The target is a YfbU family protein from Rhizobiaceae: MKLSQGEKLILMALAAEKDGKDELDLGFIRSAILSGNTWALTWELSGIPTDDVDPAIAEETADILSMWSYIEHSVRQLPAEQKEKIQKDAYPFKLEFSGFDGNNDAHYGVASFMIKDMGRFEEFRDRPLNSHTQSSLPSYRRMLPIYKEEMHNKGFSSSSSLTADSILKIVMPE

The starting binder is a nanobody (VHH): QVQLVETGGGLVQPGGSLRLSCTASGWLSGVRMMTWYRQAPGKQRELVAVIMTKDDVTGYTDSVRGRFTISRDNTKNMVYLQMNSLKPEDTAVYYCNVDNGHSWGQGTQVTVSS

Predicted structure:
Amino acid sequence: MKLSQGEKLILMALAAEKDGKDELDLGFIRSAILSGNTWALTWELSGIPTDDVDPAIAEETADILSMWSYIEHSVRQLPAEQKEKIQKDAYPFKLEFSGFDGNNDAHYGVASFMIKDMGRFEEFRDRPLNSHTQSSLPSYRRMLPIYKEEMHNKGFSSSSSLTADSILKIVMPE
Amino acid sequence: QVQLVETGGGLVQPGGSLRLSCTASGWLSGVRMMTWYRQAPGKQRELVAVIMTKDDVTGYTDSVRGRFTISRDNTKNMVYLQMNSLKPEDTAVYYCNVDNGHSWGQGTQVTVSS
Repeated sequence: MKLSQGEKLILMALAAEKDGKDELDLGFIRSAILSGNTWALTWELSGIPTDDVDPAIAEETADILSMWSYIEHSVRQLPAEQKEKIQKDAYPFKLEFSGFDGNNDAHYGVASFMIKDMGRFEEFRDRPLNSHTQSSLPSYRRMLPIYKEEMHNKGFSSSSSLTADSILKIVMPE
Repeated sequence: QVQLVETGGGLVQPGGSLRLSCTASGWLSGVRMMTWYRQAPGKQRELVAVIMTKDDVTGYTDSVRGRFTISRDNTKNMVYLQMNSLKPEDTAVYYCNVDNGHSWGQGTQVTVSS
């Protein structure tokens, strides 16, 4: 959804009335409107954000979280011997979600909002979402098309999980 | 937040069929996965079936494979579980969920009596 700055102002005013703590000066707003000086709203109420996160980042974030949710689930379903082997075979690549770069990736803030405010991807709620090293987002972008192809071509194997071979194919660069 | 309402449970004889429905009140934009779980008395909640929303790829726990079918209606924000050849061990409260979400509905009771 796209909201104009005027629509954002209206919605913030309605939310503030409900919350009782608002920095909006409703008296000033009414005076500007009644006098025909609506230009003053832009000049005096500059706290309304104009920048929105690109919806494509939200779509990509949901895809990445869903992918990692299923990779981690699939690893947990493997027999113990296969778990040990796949950990060795994947080294140095991780078989668990490593988060996003909180300083440089818009996906960090989007993932946090999806998990904490929207209540999605509960398994990540109590885990660090900030990556500490290297190229997490570029790796996730490389993995996504391979993951989608493996899901499309092979589907779920038994018990609604990826096979060890599919997990390695997704995680490992060639 | 999304509210989930499960319906369609009931009492059925072994070998019978039921169709469960899950209605989502709220907007489900960007949902990637829809699931059915069940919880029998004294047991932990277990995964029954999953459907991936982009490709409609489905998965089932082994105890229900071939008997249960998960499906969805893209136009109505609904997910279904068709349950055929019901057995007494299928007796449970059935829950739906989206994207492994925090919120749960009250569930719908399925009872298969001998």

The site on the target combines helical residues, among them Glu59, Asp63, Tyr70 and Met151, with loops around Arg120 and Ser160. Every structure and binding outcome here is computed, and none comes from a measurement. Mutated residues always belong to the nanobody, and numbering runs sequentially along each chain, without an antibody scheme.

## Round 1: positions 32 and 50

The mutations are histidine in place of Arg32 in CDR1 and tyrosine in place of Val50 in CDR2. The starting design has no reliable pose, so the old residues' contacts are unknown. The variant underperforms the start in silico and is dropped. Its own pose is also uncertain, leaving the loss unexplained.

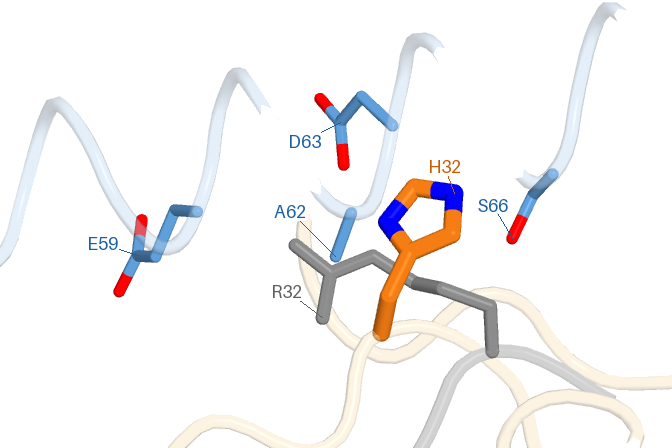
Histidine (orange) in place of Arg32 (gray), with target Glu59, Ala62, Asp63 and Ser66 (blue). In every panel, a dashed line is a polar contact in that particular model; the text follows the consensus of the predictions, so the two can differ.

## Round 2: positions 29 and 30

CDR1 takes arginine in place of Ser29 and proline in place of Gly30, neither with known contacts. In silico, the pair underperforms the start. No dependable pose emerges; proline may restrict the loop, but its effect cannot be separated from arginine's.

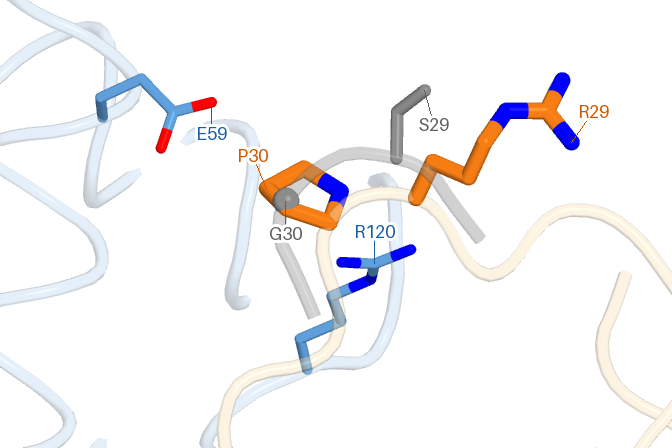
Arginine in place of Ser29 and proline in place of Gly30, with target Glu59 and Arg120.

## Round 3: positions 31 and 100

This round puts isoleucine in place of Val31 in CDR1 and aspartate in place of Asn100 in CDR3, again without known contacts. The result underperforms in silico, so the start remains the best design so far. The placement is too uncertain to blame either the added bulk or the added charge.

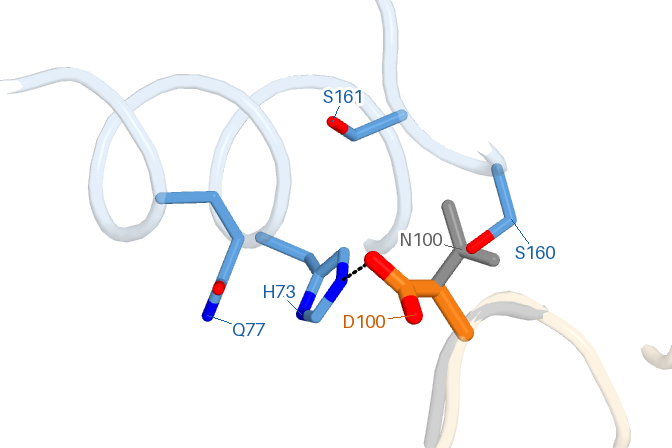
Aspartate in place of Asn100, with the old binder laid onto the new pose beside target His73, Gln77, Ser160 and Ser161.

## Round 4: position 29

The only mutation is glycine in place of Ser29, whose partners are unknown. It outperforms the start in silico and is carried forward. The nanobody now has a credible pose, with a backbone hydrogen bond from Gly29 to target Arg120. Glycine allows backbone angles that serine disfavors, which may help CDR1 settle there.

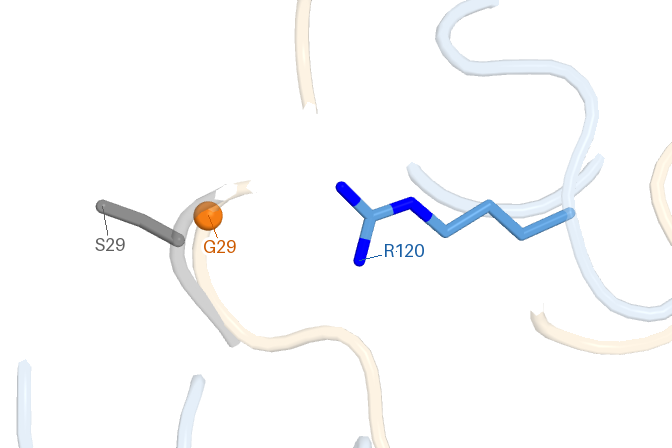
Glycine in place of Ser29, with target Arg120.

## Round 5: positions 52 and 57

CDR2 receives phenylalanine in place of Met52, which rests against target Tyr70 and Met151, and lysine in place of Val57, which lies against target Gly155. The variant underperforms the best design so far by a wide margin in silico. It loses its defined pose. Either a rigid ring or a new charge could disturb the packing, and this round cannot distinguish them.

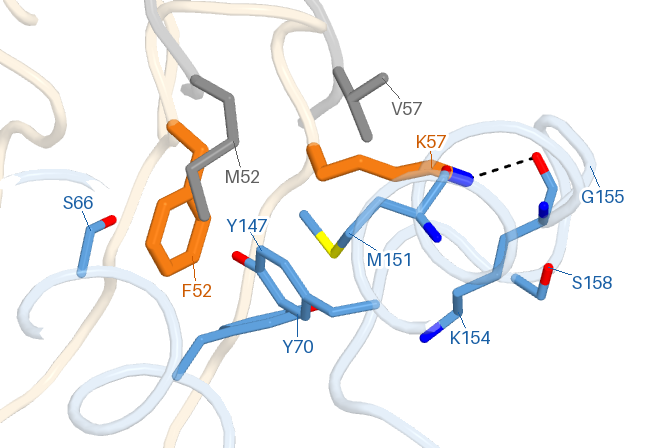
Phenylalanine in place of Met52 and lysine in place of Val57, with target Tyr70, Met151, Lys154 and Gly155.

## Round 6: position 31

Lysine goes in place of Val31, a CDR1 residue that only grazes target Arg120. This design heavily underperforms in silico. It can no longer be placed reliably, perhaps because lysine is repelled by that arginine, or because valine helps shape the loop.

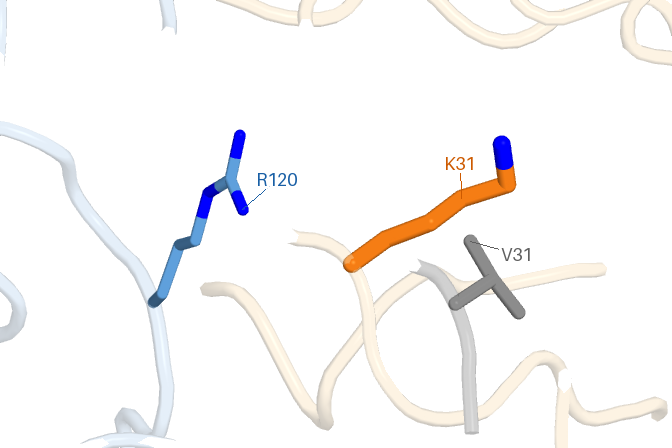
Lysine in place of Val31, with target Arg120.

## Round 7: positions 32 and 101

The mutations are glutamine in place of Arg32 and alanine in place of Gly101 in CDR3. Arg32 forms salt bridges with target Glu59 and Asp63, hydrogen-bonds to the Glu59 backbone and leans on Ala62 and Ser66. Gly101 skims the target from Gly119 to Glu122. Together they underperform in silico, and the pose becomes uncertain. Lost charge pairing is a plausible cause, although alanine may contribute.

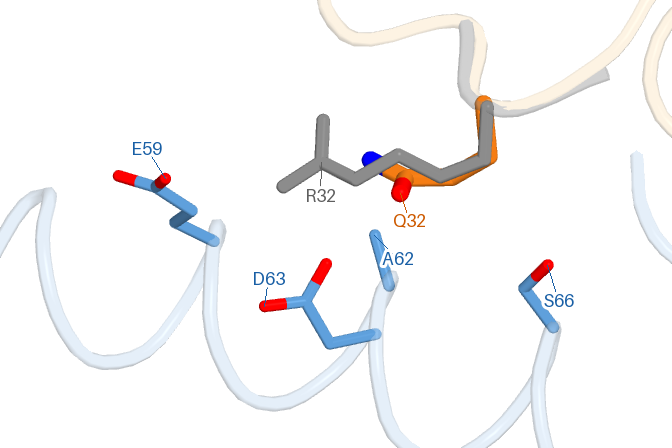
Glutamine in place of Arg32, with target Glu59, Ala62, Asp63 and Ser66.

## Round 8: positions 52 and 59

Phenylalanine in place of Met52 now comes with asparagine in place of Gly59, also in CDR2. Met52 touches target Tyr70 and Met151, while Gly59 hardly reaches target Ser159. The combination outperforms in silico, and both mutations are kept.

Phe52 retains methionine's partners, while Asn59 hydrogen-bonds to target Tyr70 and sits against it and Ser160. Either could supply the gain. Since phenylalanine is accommodated here, Lys57 becomes the likelier culprit in round 5.

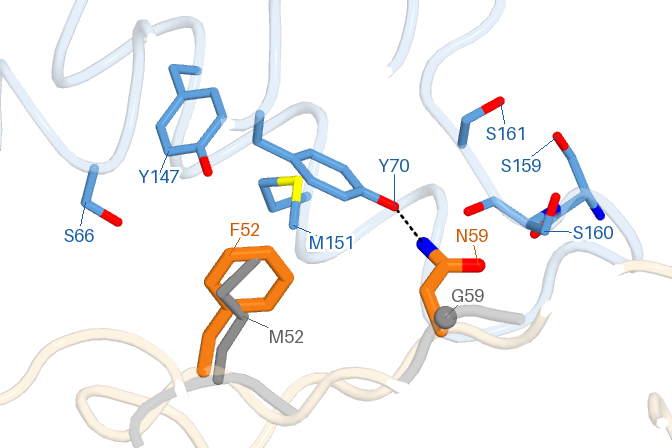
Phenylalanine in place of Met52 and asparagine in place of Gly59, with target Tyr70, Met151, Ser159 and Ser160.

## Round 9: positions 59 and 102

Glycine goes in place of both Asn59, the partner of target Tyr70 and Ser160, and His102 in CDR3. His102 touches and hydrogen-bonds to target Glu122, and its backbone bonds to that of target Gly119. In silico, this variant outperforms its parent and becomes the best design so far.

Gly102 keeps only the backbone bond, and Gly59 merely brushes target Ser158 to Ser160. The contacts do not explain the gain, and neither mutation can be credited alone.

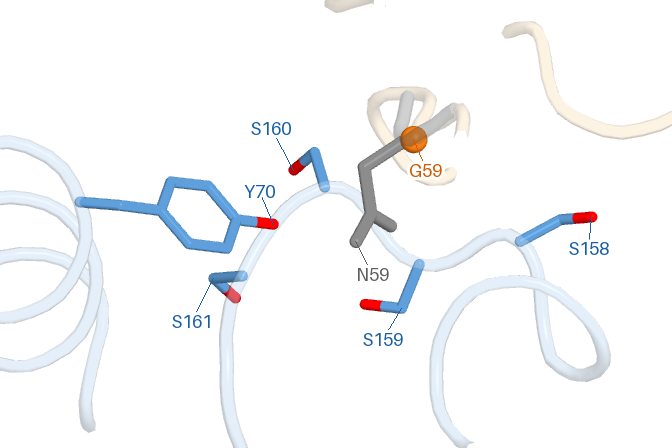
Glycine in place of Asn59, with target Tyr70 and Ser158 to Ser161.

## Round 10: positions 32 and 100

This round puts asparagine in place of Arg32, which pairs with target Glu59 and Asp63, and isoleucine in place of Asn100. Asn100 hydrogen-bonds to target Ser69 and Glu123 and, backbone to backbone, to Glu122. The design underperforms in silico and is set aside.

The pose shifts. Asn32 hydrogen-bonds to target Asp63 and the Ala62 backbone but forms no salt bridge, while Ile100 lies against target Ser69, Tyr70 and His73. The nanobody's Trp27 gains contact with target Met118 but loses its backbone bond to Arg120. The new contacts probably fail to replace the lost polar network.

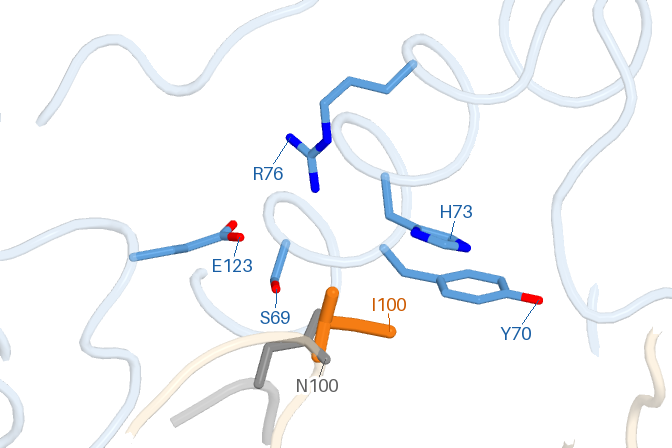
Isoleucine in place of Asn100, with the old binder laid onto the new pose beside target Ser69, Tyr70, His73 and Glu123.

## Round 11: position 32

Glutamine in place of Arg32, the partner of target Glu59 and Asp63, is now tried alone. It underperforms sharply in silico, leaving no trustworthy pose. Glutamine can donate hydrogen bonds but is shorter and neutral, suggesting that this acidic patch favors arginine's charge and reach.

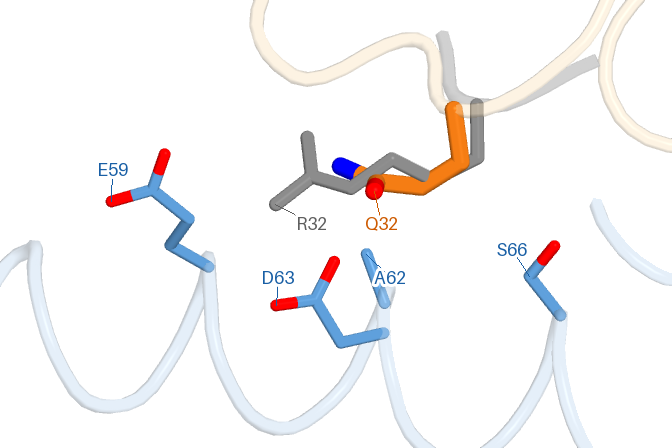
Glutamine in place of Arg32, with target Glu59, Ala62, Asp63 and Ser66.

## Round 12: positions 32 and 100

Glutamine in place of Arg32 is joined by glycine in place of Asn100. The old residues engage the target around Asp63 and Glu123, respectively. By a large margin, the pair underperforms in silico. The pose is unresolved, and any flexibility from glycine apparently cannot make up for the missing arginine.

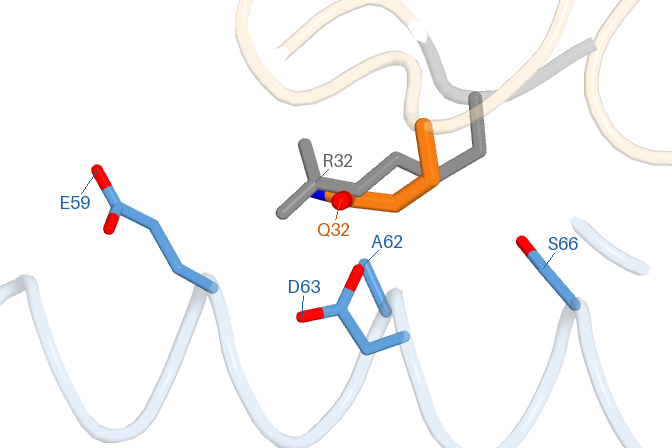
Glutamine in place of Arg32, shown with target Glu59, Ala62, Asp63 and Ser66.

## Round 13: position 102

Leucine goes in place of Gly102, whose backbone bonds to that of target Gly119. The variant roughly matches the best design so far in silico, so glycine stays. Leu102 preserves the bond and adds contact with target Glu122. Elsewhere, target Ser158 gains a backbone hydrogen bond from the nanobody's Thr58 and loses contact with its Arg65. Extra bulk at position 102 seems to offer little.

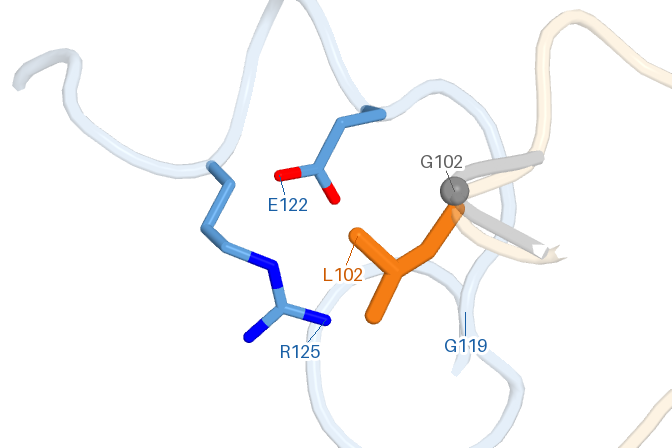
Leucine in place of Gly102, with target Gly119, Glu122 and Arg125.

## Round 14: positions 27 and 30

CDR1 takes phenylalanine in place of both Trp27 and Gly30. Trp27 makes a backbone hydrogen bond to target Arg120, and Gly30 lightly touches target Ala62 and Arg120. The design underperforms greatly in silico and has no settled pose. A ring at position 30 may crowd the loop, though losing tryptophan could matter too.

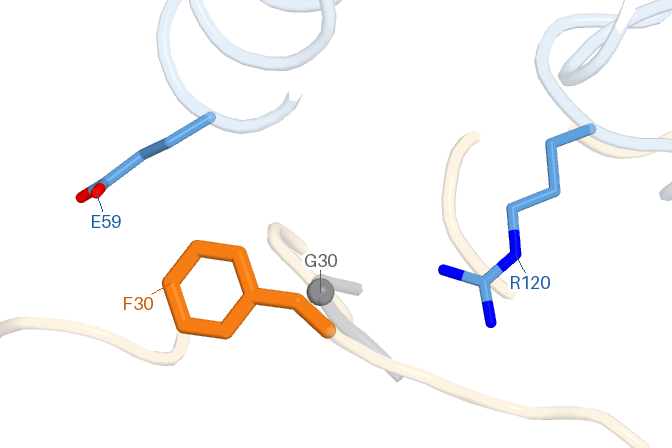
Phenylalanine in place of Gly30, with target Glu59 and Arg120.

## Round 15: position 59

Arginine goes in place of Gly59, which only brushes target Ser158 to Ser160. It outperforms the best design so far in silico and is kept.

Arg59 lies along target Tyr70, Met151 and Ser160 and hydrogen-bonds to the Met151 backbone. Its long chain probably fills space that glycine leaves open. The nanobody's Met33 also meets target Ser66, and its Lys54 no longer sits near the like charge of target Lys148.

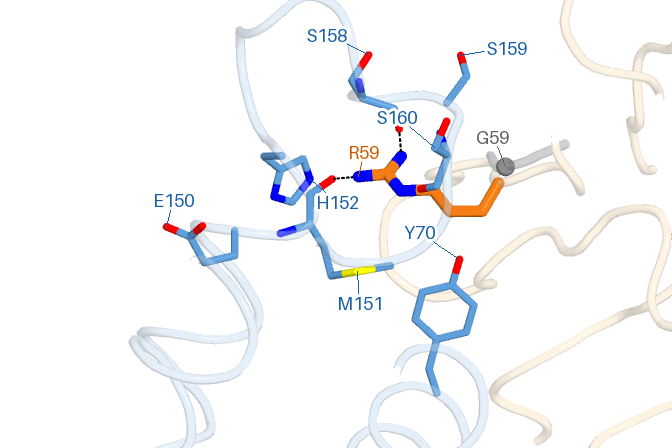
Arginine in place of Gly59, with target Tyr70, Met151 and Ser158 to Ser160.

## The resulting design

The best design overall is: QVQLVETGGGLVQPGGSLRLSCTASGWLGGVRMMTWYRQAPGKQRELVAVIFTKDDVTRYTDSVRGRFTISRDNTKNMVYLQMNSLKPEDTAVYYCNVDNGGSWGQGTQVTVSS

It carries glycine in place of Ser29, phenylalanine in place of Met52, arginine in place of Gly59 and glycine in place of His102. It far outperforms the start in silico, with a confidently predicted interface.

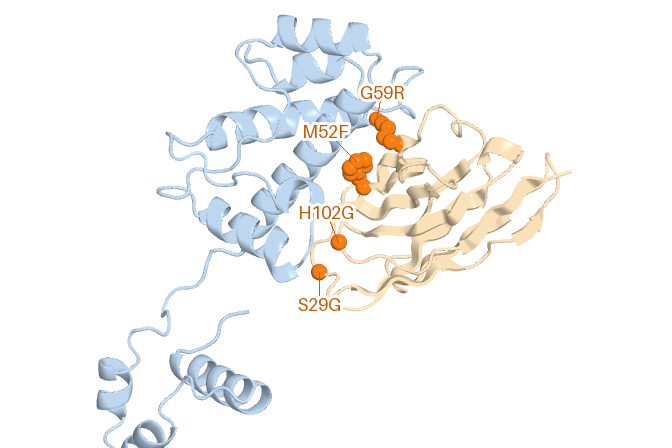
The final complex, with the target pale blue, the binder pale orange and side chains that differ from the start as orange spheres.

In CDR1, the predictions favor a long, positive arginine at position 32 facing target Glu59 and Asp63, and glycine at 29 beside target Arg120. In CDR2, they favor hydrophobic packing at 52 and arginine's reach at 59, both against target Tyr70 and Met151. In the modelled CDR3, Asp99 pairs with target Arg120 and Asn100 bonds to target Ser69 and Glu123, although neither is tested alone. Position 102 appears to need only its backbone.

The predictions most clearly disfavor neutral glutamine at 32 and lysine at 31. With less certainty, because these mutations come in pairs, they also argue against proline or a bulky ring at 30, lysine at 57 and replacing Asn100.